The binder covers a patch of a bacterial enamine/imine deaminase made of one helix face, part of a second helix, and the strands and loops beside them. This surface mixes charged side chains with small nonpolar areas.

Target sequence: MSNRQHATSGSPFEGQFGFCRAIRTGKRIIVAGTGPIEPDGSTTPGDAAAQAARCCDLIIAAIEHLGGSASDVVRTRMLLTDFDDQDAVGAVHARYFGAAKPAATMAGVAWLCRKEWKVEIEAEAILAD

Starting binder: SRAERLNRASFIIILAMTSRDRESSEEKAREALEELKELAGPSGLEELLRRLKEAFERYREASRDESGLEEKFAARREARSILRSFAESQ

In silico complex, binder last:
């Protein structure tokens, strides 16, 4: 088996733009920037907290698919389009990753890939020895 | 390869399971299950579907409030284990 394992979600954008949902090499798992996407391609309804929870669920599912767990997460980056969503998104992050306590970034961006996205999250995990 | 397609279909099923929108979740899961059926043939498929349905229900039940995160993760891990065992038996 190769040293690199890819998680591919079946999204047409992964093939079109040449990326995967997550990649593992050795003990490292790197998860692509993850928006609040439902299985039919629509955006998760609700506020920034609901969207952030969806992002975290997708991220952890990808990490688990590649042999890791939420406790292995060492880095997160939360990208927001609205300053006022900081506390709501931060609370979700604490709920999902508070035990792992990753190095984290939260920052505002001018836009995300979908008009409806209030948040996008990326993450990295390093599996324990 | 066949193993790669089985693994991808399994992941898509898990991703669909994590959706709050049941209609979208069930349709996407059904599409991935059709690919699994094509790859694996009929042996054990009904039992697989029954077990996955039970795990999906536990996941949805645990997702009803914010305190159910560990139960949610456990249900997802169970579904992944069910899919892995099925793929290995093929």
């Amino acid at each position: 088996m190769s040293n690199r394992q890819h998680a591919t979600s079946g999204s047409p954008f992964e093939g079109q733009f040449g990326f995967c949902r997550a990649i593992r090499t050795g003990k490292r798992i790197i998860v692509a920037g993850t928006g609040p996407i439902e299985p039919d391609g629509s955006t998760t309804p609700g506020d920034a907290a609901a969207q952030a929870a969806r992002c975290c669920d997708l991220i952890i599912a990808a990490i688990e698919h590649l042999g890791g767990s939420a406790s292995d997460v060492v880095r997160t980056r939360m990208l927001l389009t609205d300053f006022d969503d900081q506390d709501a998104v931060g609370a979700v992050h604490a709920r999902y990753f508070g035990a792992a306590k990753p190095a984290a970034t939260m920052a505002g961006v001018a836009w995300l890939c979908r008009k409806e996205w209030k948040v996008e999250i990326e993450a990295e995990a390093i599996l324990a020895d | 390869s066949r193993a790669e397609r089985l693994n991808r279909a399994s992941f898509i099923i898990i991703l669909a399971m994590t959706s709050r929108d049941r209609e979208s979740s069930e349709e996407k899961a059904r599409e991935a299950l059709e690919e699994l059926k094509e790859l694996a043939g009929p042996s054990g498929l009904e039992e697989l579907l029954r077990r996955l349905k039970e795990a999906f229900e536990r996941y949805r039940e645990a997702s009803r409030d914010e305190s159910g995160l560990e139960e949610k993760f456990a249900a997802r891990r169970e579904a992944r284990s069910i899919l892995r065992s099925f793929a290995e038996s093929q």

All structures and binding outcomes here are computed, not measured. Mutations are always in the binder, and each mutant is built on and compared with the reference, the best design so far.

## Mutant 1: K28R

K28, in the binder's helix 2, rests against the target's P39. May I ask whether K28R is bad news for predicted binding?

Result: No, neither good nor bad. Arginine keeps the P39 contact, so either long, positive side chain seems to serve. The reference keeps K28.

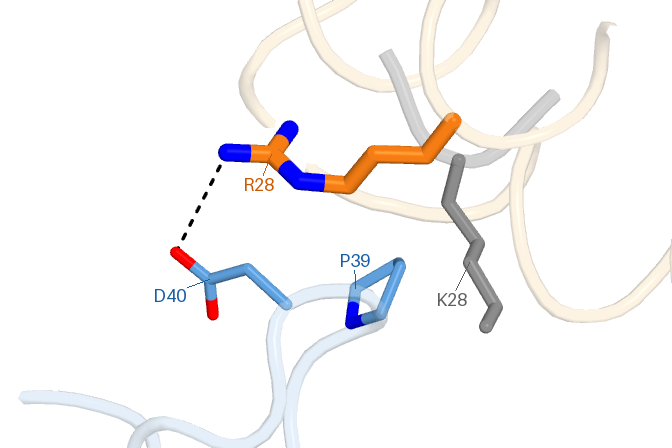
K28R near the target's P39 and D40, with the old side chain gray, the new one orange and target residues blue. Only one of the repeated predictions is pictured each time, with dashes for its possible hydrogen bonds; a bond that most other predictions lack is treated as absent in the text.

## Mutant 2: N7S/R8A

In helix 1, N7 hydrogen-bonds to the target's H65, while R8 only grazes T8. Does N7S/R8A leave predicted binding unchanged?

Result: No, it goes up, and this becomes the reference. Serine keeps the hydrogen bond, and alanine still grazes T8. Elsewhere, binder Y59 and R76 gain polar contacts with target D57, and binder R77 with E64. Those also appear with K28R, so the contacts leave the gain unexplained.

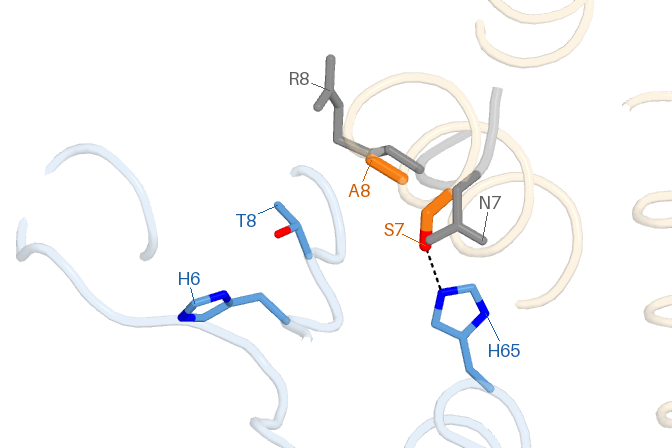
N7S/R8A with the target's H6, T8 and H65.

## Mutant 3: F11Y/I12Q

In helix 1, F11 nestles among the target's A7, T8, R21, A61, A62 and H65, and I12 covers S9 and G10. Is it true that F11Y/I12Q would leave modelled binding unaffected?

Result: No, it would drop. Tyrosine loses R21 and A61, and glutamine trades its packing for a hydrogen bond to the T8 backbone. Added polarity may suit this snug site poorly, though either mutation could be responsible.

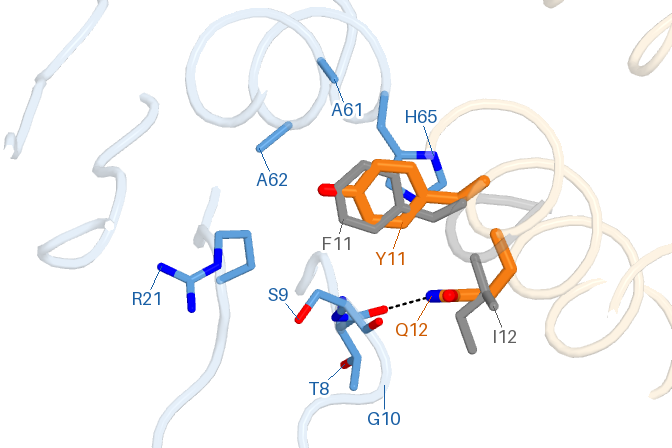
F11Y/I12Q with the target's T8, S9, G10, R21 and H65.

## Mutant 4: R76K/R80N

In helix 4, R76 touches the target's A61, forms salt bridges with D57 and E64, and hydrogen-bonds to the D57 backbone. R80 lies against E64 and H65, bonding to the latter's backbone. Is R76K/R80N something I'd regret ordering, going by the prediction?

Result: Probably; predicted binding gets worse. Lysine keeps A61 and E64 but loses D57, and asparagine hardly reaches the target. Arginine's length and multiple hydrogen-bond donors likely matter at one or both positions.

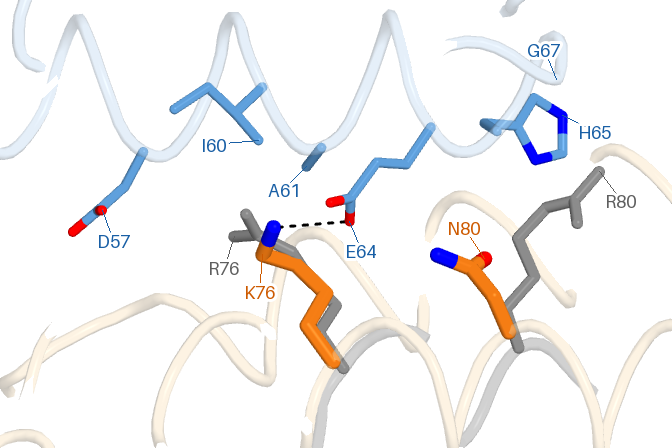
R76K/R80N with the target's D57, A61, E64 and H65.

## Mutant 5: T18S

T18, in the loop after helix 1, hydrogen-bonds through its backbone to the target's R54. Would T18S strengthen the binder's predicted grip?

Result: Yes, greatly, and it becomes the reference. The backbone bond persists, while binder R77 settles against target E64 and R76 loses its bridge there. These shifts hardly explain so large a gain; perhaps removing threonine's methyl group eases the loop's fit.

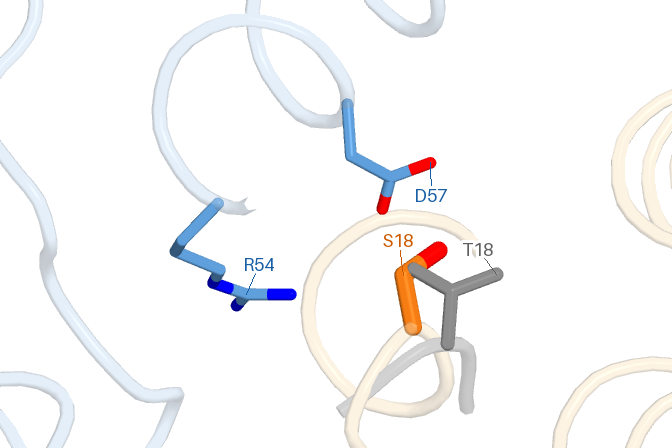
T18S with the target's R54 and D57.

## Mutant 6: A8Q/S24L

A8 in helix 1 has no lasting target contact, and S24 in helix 2 only brushes the target's P39 and D40. Is the target expected to be bound less tightly after A8Q/S24L?

Result: No, more tightly, and both mutations are carried forward. Glutamine reaches target T8, leucine lies against P39 and D40, and binder K28 now touches D40 too. Both larger side chains plausibly fill gaps, though their shares cannot be separated.

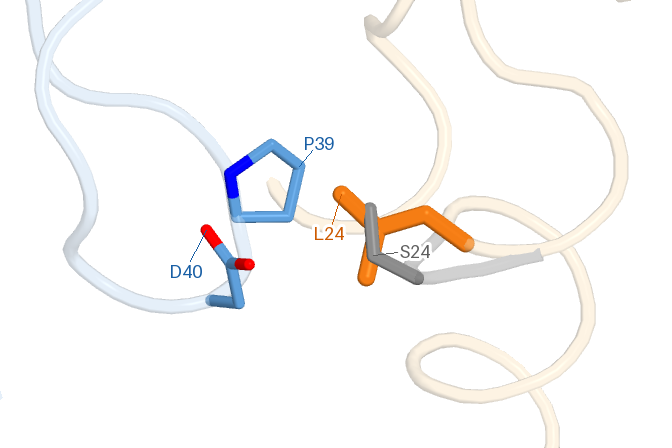
S24L with the target's P39 and D40.

## Mutant 7: I14L/E66P

I14 in helix 1 makes no consistent target contact. E66, in the loop before helix 4, forms a salt bridge with the target's R95. Might I ask whether I14L/E66P is bad news for computed binding?

Result: Yes, very bad news. Leucine also stays off the target, and proline touches R95 without the bridge. The cause could be that lost charge pair or altered packing within the binder.

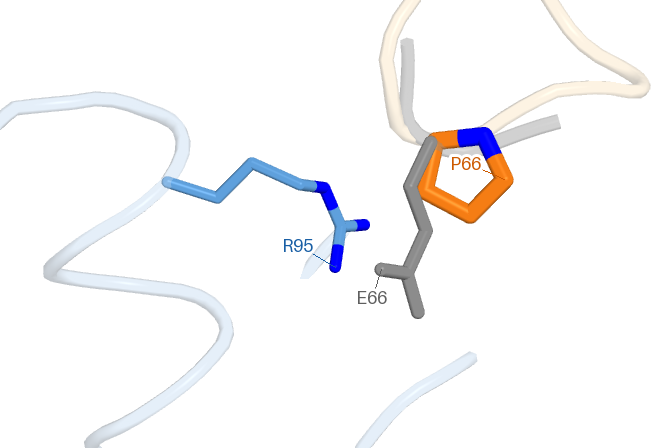
E66P beside the target's R95.

## Mutant 8: L15I/R80D

L15 in helix 1 sits against the target's S9, and R80 in helix 4 now forms a salt bridge with E64. Does L15I/R80D leave modelled binding unchanged?

Result: No, it goes down sharply. Isoleucine keeps S9 and adds L58, but aspartate loses touch with the target, and binder R76 loses its D57 bridge. Repulsion between the new aspartate and target E64 is plausible, although isoleucine's branching may also cost something.

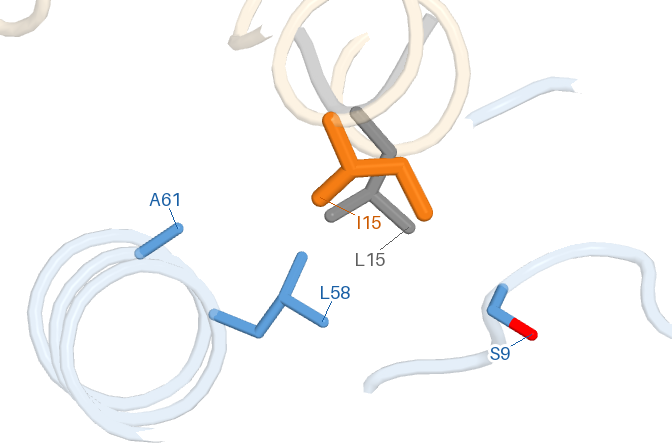
L15I with the target's S9, L58 and A61.

## Mutant 9: E47R/F73K

E47 in helix 3 stays clear of the target, while F73 in helix 4 covers the target's I60 and Y96. Is it true that E47R/F73K would leave predicted binding unaffected?

Result: No, it would drop. Arginine makes no steady contact, lysine merely skims target E64 and S69, and binder R76 lets go of D57. Uncovering the hydrophobic patch is the likeliest cause.

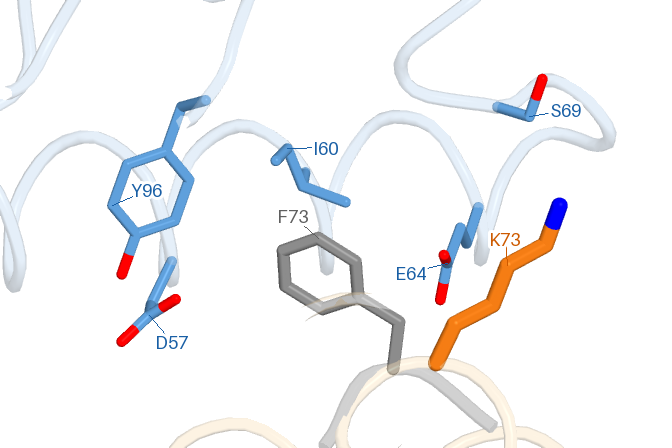
F73K with the target's D57, I60, E64, S69 and Y96.

## Mutant 10: R20A/F73K

R20, in the loop after helix 1, has no regular target contact; F73 lies on the target's I60 and Y96. Would I regret ordering R20A/F73K, judging by computed binding?

Result: Probably; it gets far worse. Alanine just brushes target E38, and lysine again abandons the patch while binder R76 loses D57. The repeat points toward F73K, though R20A may add to the loss.

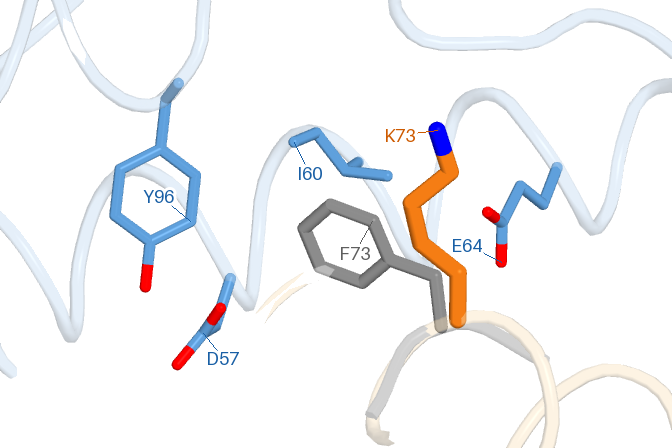
F73K with the target's D57, I60, E64 and Y96.

## Mutant 11: L15E

L15 in helix 1 provides a nonpolar contact with the target's S9. Would L15E strengthen the modelled grip?

Result: No, it weakens it greatly. Glutamate keeps S9, reaches L58 and even forms a salt bridge with target R21, while binder R76 loses its D57 bridge. Stripping water from a charge in this sheltered spot probably costs more than the new bridge repays.

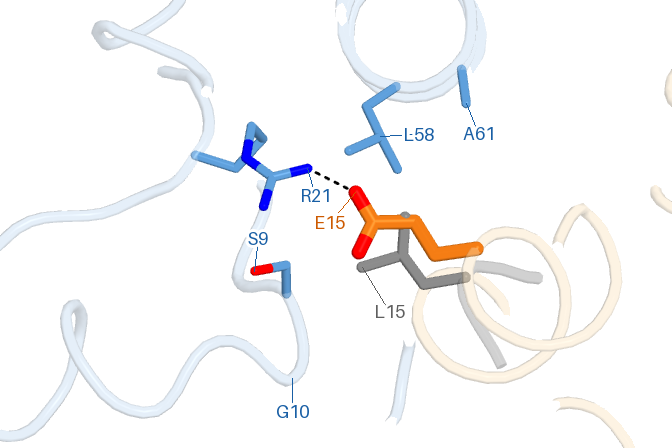
L15E with the target's S9, R21 and L58.

## Mutant 12: Q8R/R80A

Q8 in helix 1 touches the target's T8, and R80 in helix 4 pairs with E64. Is the target predicted to be bound less tightly after Q8R/R80A?

Result: Yes, less tightly. Arginine keeps T8, and alanine touches E64 but cannot pair with its charge. Binder R77 also loses its E64 bridge, and K72 its bond to target Y96. Weaker charge pairing fits the other R80 mutants, but Q8R may contribute.

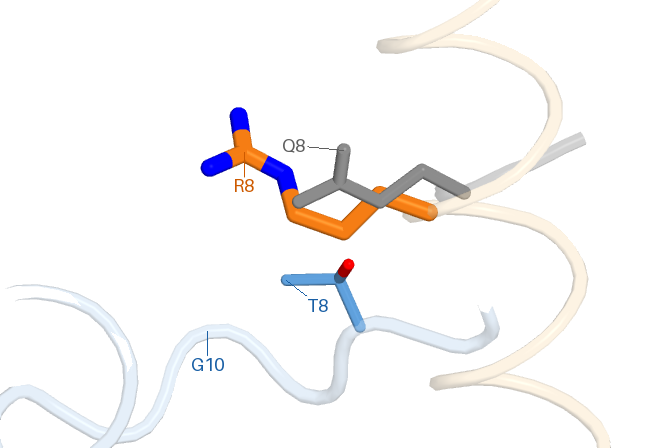
Q8R with the target's T8 and G10.

## Mutant 13: F11W/L24K

F11 in helix 1 fills the site between the target's A7, T8, R21, A62 and H65. L24 in helix 2 covers P39 and D40. If I may ask, is F11W/L24K bad news for predicted binding?

Result: Yes, very bad news. Tryptophan gains A61 and a bond to the T8 backbone but loses R21. Lysine leaves P39 for E38 and S42, keeping D40. The ring may be too large, or P39 may need its nonpolar cover.

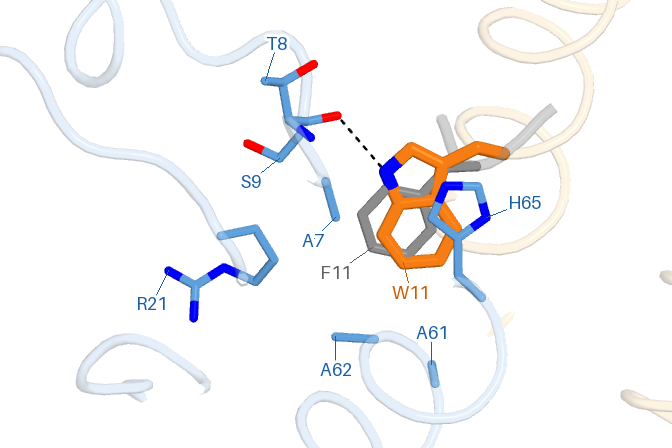
F11W with the target's A7, T8, R21, A61, A62 and H65.

## Mutant 14: E66I/R77M

Loop residue E66 pairs with the target's R95, and R77 in helix 4 with E64. Does E66I/R77M leave computed binding unchanged?

Result: No, it falls steeply. The binder cannot be placed reliably, so its new contacts are unknown. Neither replacement can form a salt bridge, which may contribute.

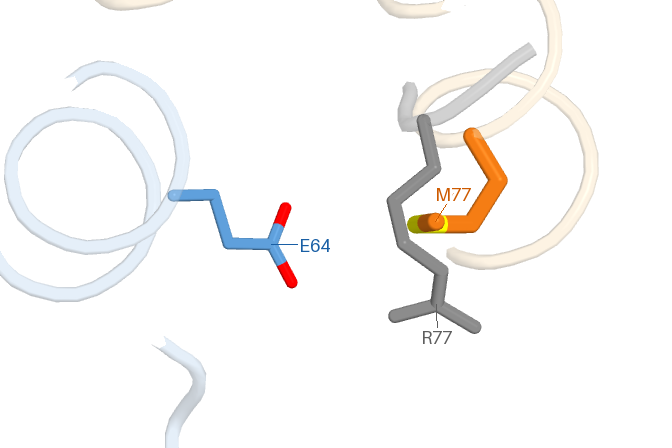
R77M laid onto the reference's pose, beside the target's E64.

## Mutant 15: E66P

E66, in the loop before helix 4, both touches the target's R95 and pairs with its charge. Is it true that E66P alone would leave predicted binding unaffected?

Result: Yes, essentially unaffected, and the reference stands. Proline keeps the contact without the bridge, which therefore seems dispensable. This implicates I14L, alone or in combination, in mutant 7, and raises suspicion of R77M in mutant 14.

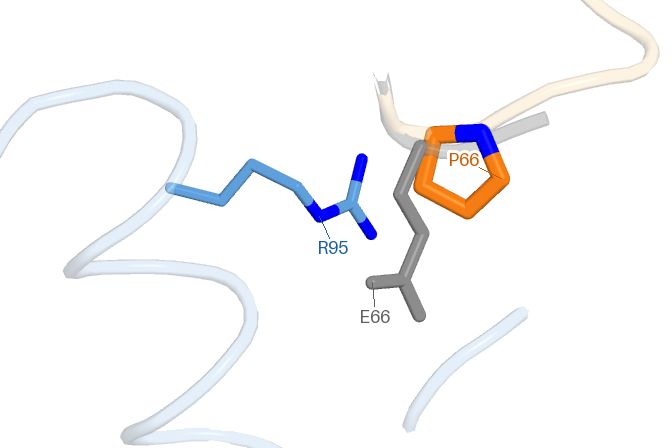
E66P with the target's R95.

## Mutant 16: F11D/R77N

F11 in helix 1 sits in its site by the target's A62 and H65, and R77 in helix 4 pairs with E64. Is F11D/R77N an order I'd regret, as far as modelled binding goes?

Result: Probably; it gets far worse, and no trustworthy bound arrangement emerges. Aspartate presumably cannot fill the ring's place, and asparagine lacks the charge to pair with E64. Either could be decisive.

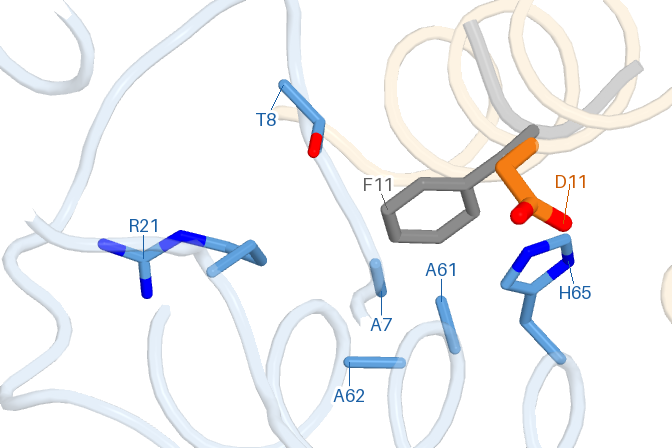
F11D laid onto the reference's pose, with the target's A7, T8, R21, A62 and H65.

## Mutant 17: K72R/F73K

In helix 4, K72 forms a salt bridge with the target's D57 and a hydrogen bond with Y96, while F73 covers I60 and Y96. Would K72R/F73K strengthen the predicted grip?

Result: No, it weakens it greatly. Arginine preserves both interactions at position 72, but the lysine at 73 holds no contact. Losing the phenyl ring is again the likely cause.

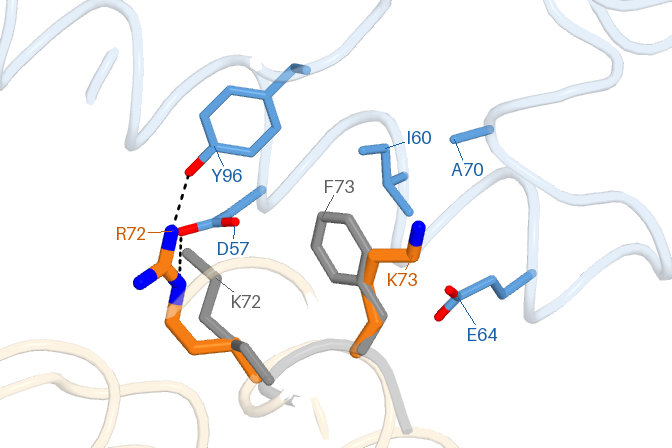
K72R/F73K with the target's D57, I60, E64 and Y96.

## Mutant 18: F73L/R76Y

In helix 4, F73 lies on the target's I60 and Y96, and R76 touches A61 and holds D57 by both backbone and side chain. Is the target expected to be bound less tightly after F73L/R76Y?

Result: Yes, far less tightly. Leucine only grazes I60 and misses Y96. Tyrosine keeps A61 and the backbone bond but loses the salt bridge. Nonpolar character alone may not suffice at 73, though the lost charge could equally be responsible.

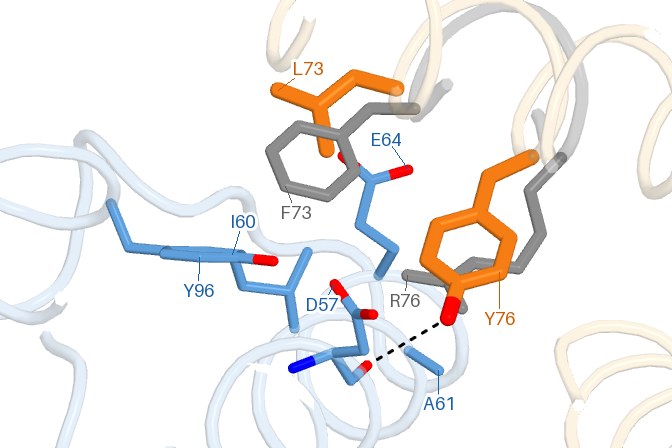
F73L/R76Y with the target's D57, I60, A61 and Y96.

## What this target wants

The best design is mutant 6, which differs from the start by N7S/R8Q/T18S/S24L. Its predicted binding is far better, and its interface is modelled with confidence.

Final binder: SRAERLSQASFIIILAMSSRDRELSEEKAREALEELKELAGPSGLEELLRRLKEAFERYREASRDESGLEEKFAARREARSILRSFAESQ

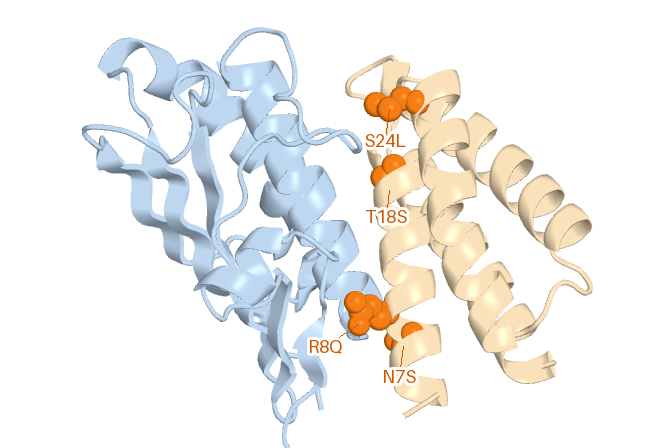
The final complex, with the target pale blue, the binder pale orange and side chains that differ from the start as orange spheres.

The predictions favor three nonpolar anchors on the binder: F11 in the site bounded by the target's A7, T8, R21, A62 and H65; L15 against S9; and F73 over I60 and Y96. They also favor long, positive side chains along helix 4, with K72 and R76 facing the target's D57, and R77 and R80 facing E64. Most of this evidence comes from paired mutations, so individual contributions remain uncertain.

Around that core, the predictions favor serine at binder position 18, the clearest single gain, with its backbone bonded to target R54. Q8 and L24 together help cover the target's T8, P39 and D40. Position 28 accepts lysine or arginine, and position 66 tolerates proline.

The predictions argue against putting charge at the anchors, resizing their rings, or replacing the helix 4 arginines with shorter, neutral or acidic residues. They also suggest caution with I14, even though it stays off the target. As L15E shows, an extra salt bridge can come with much weaker predicted binding.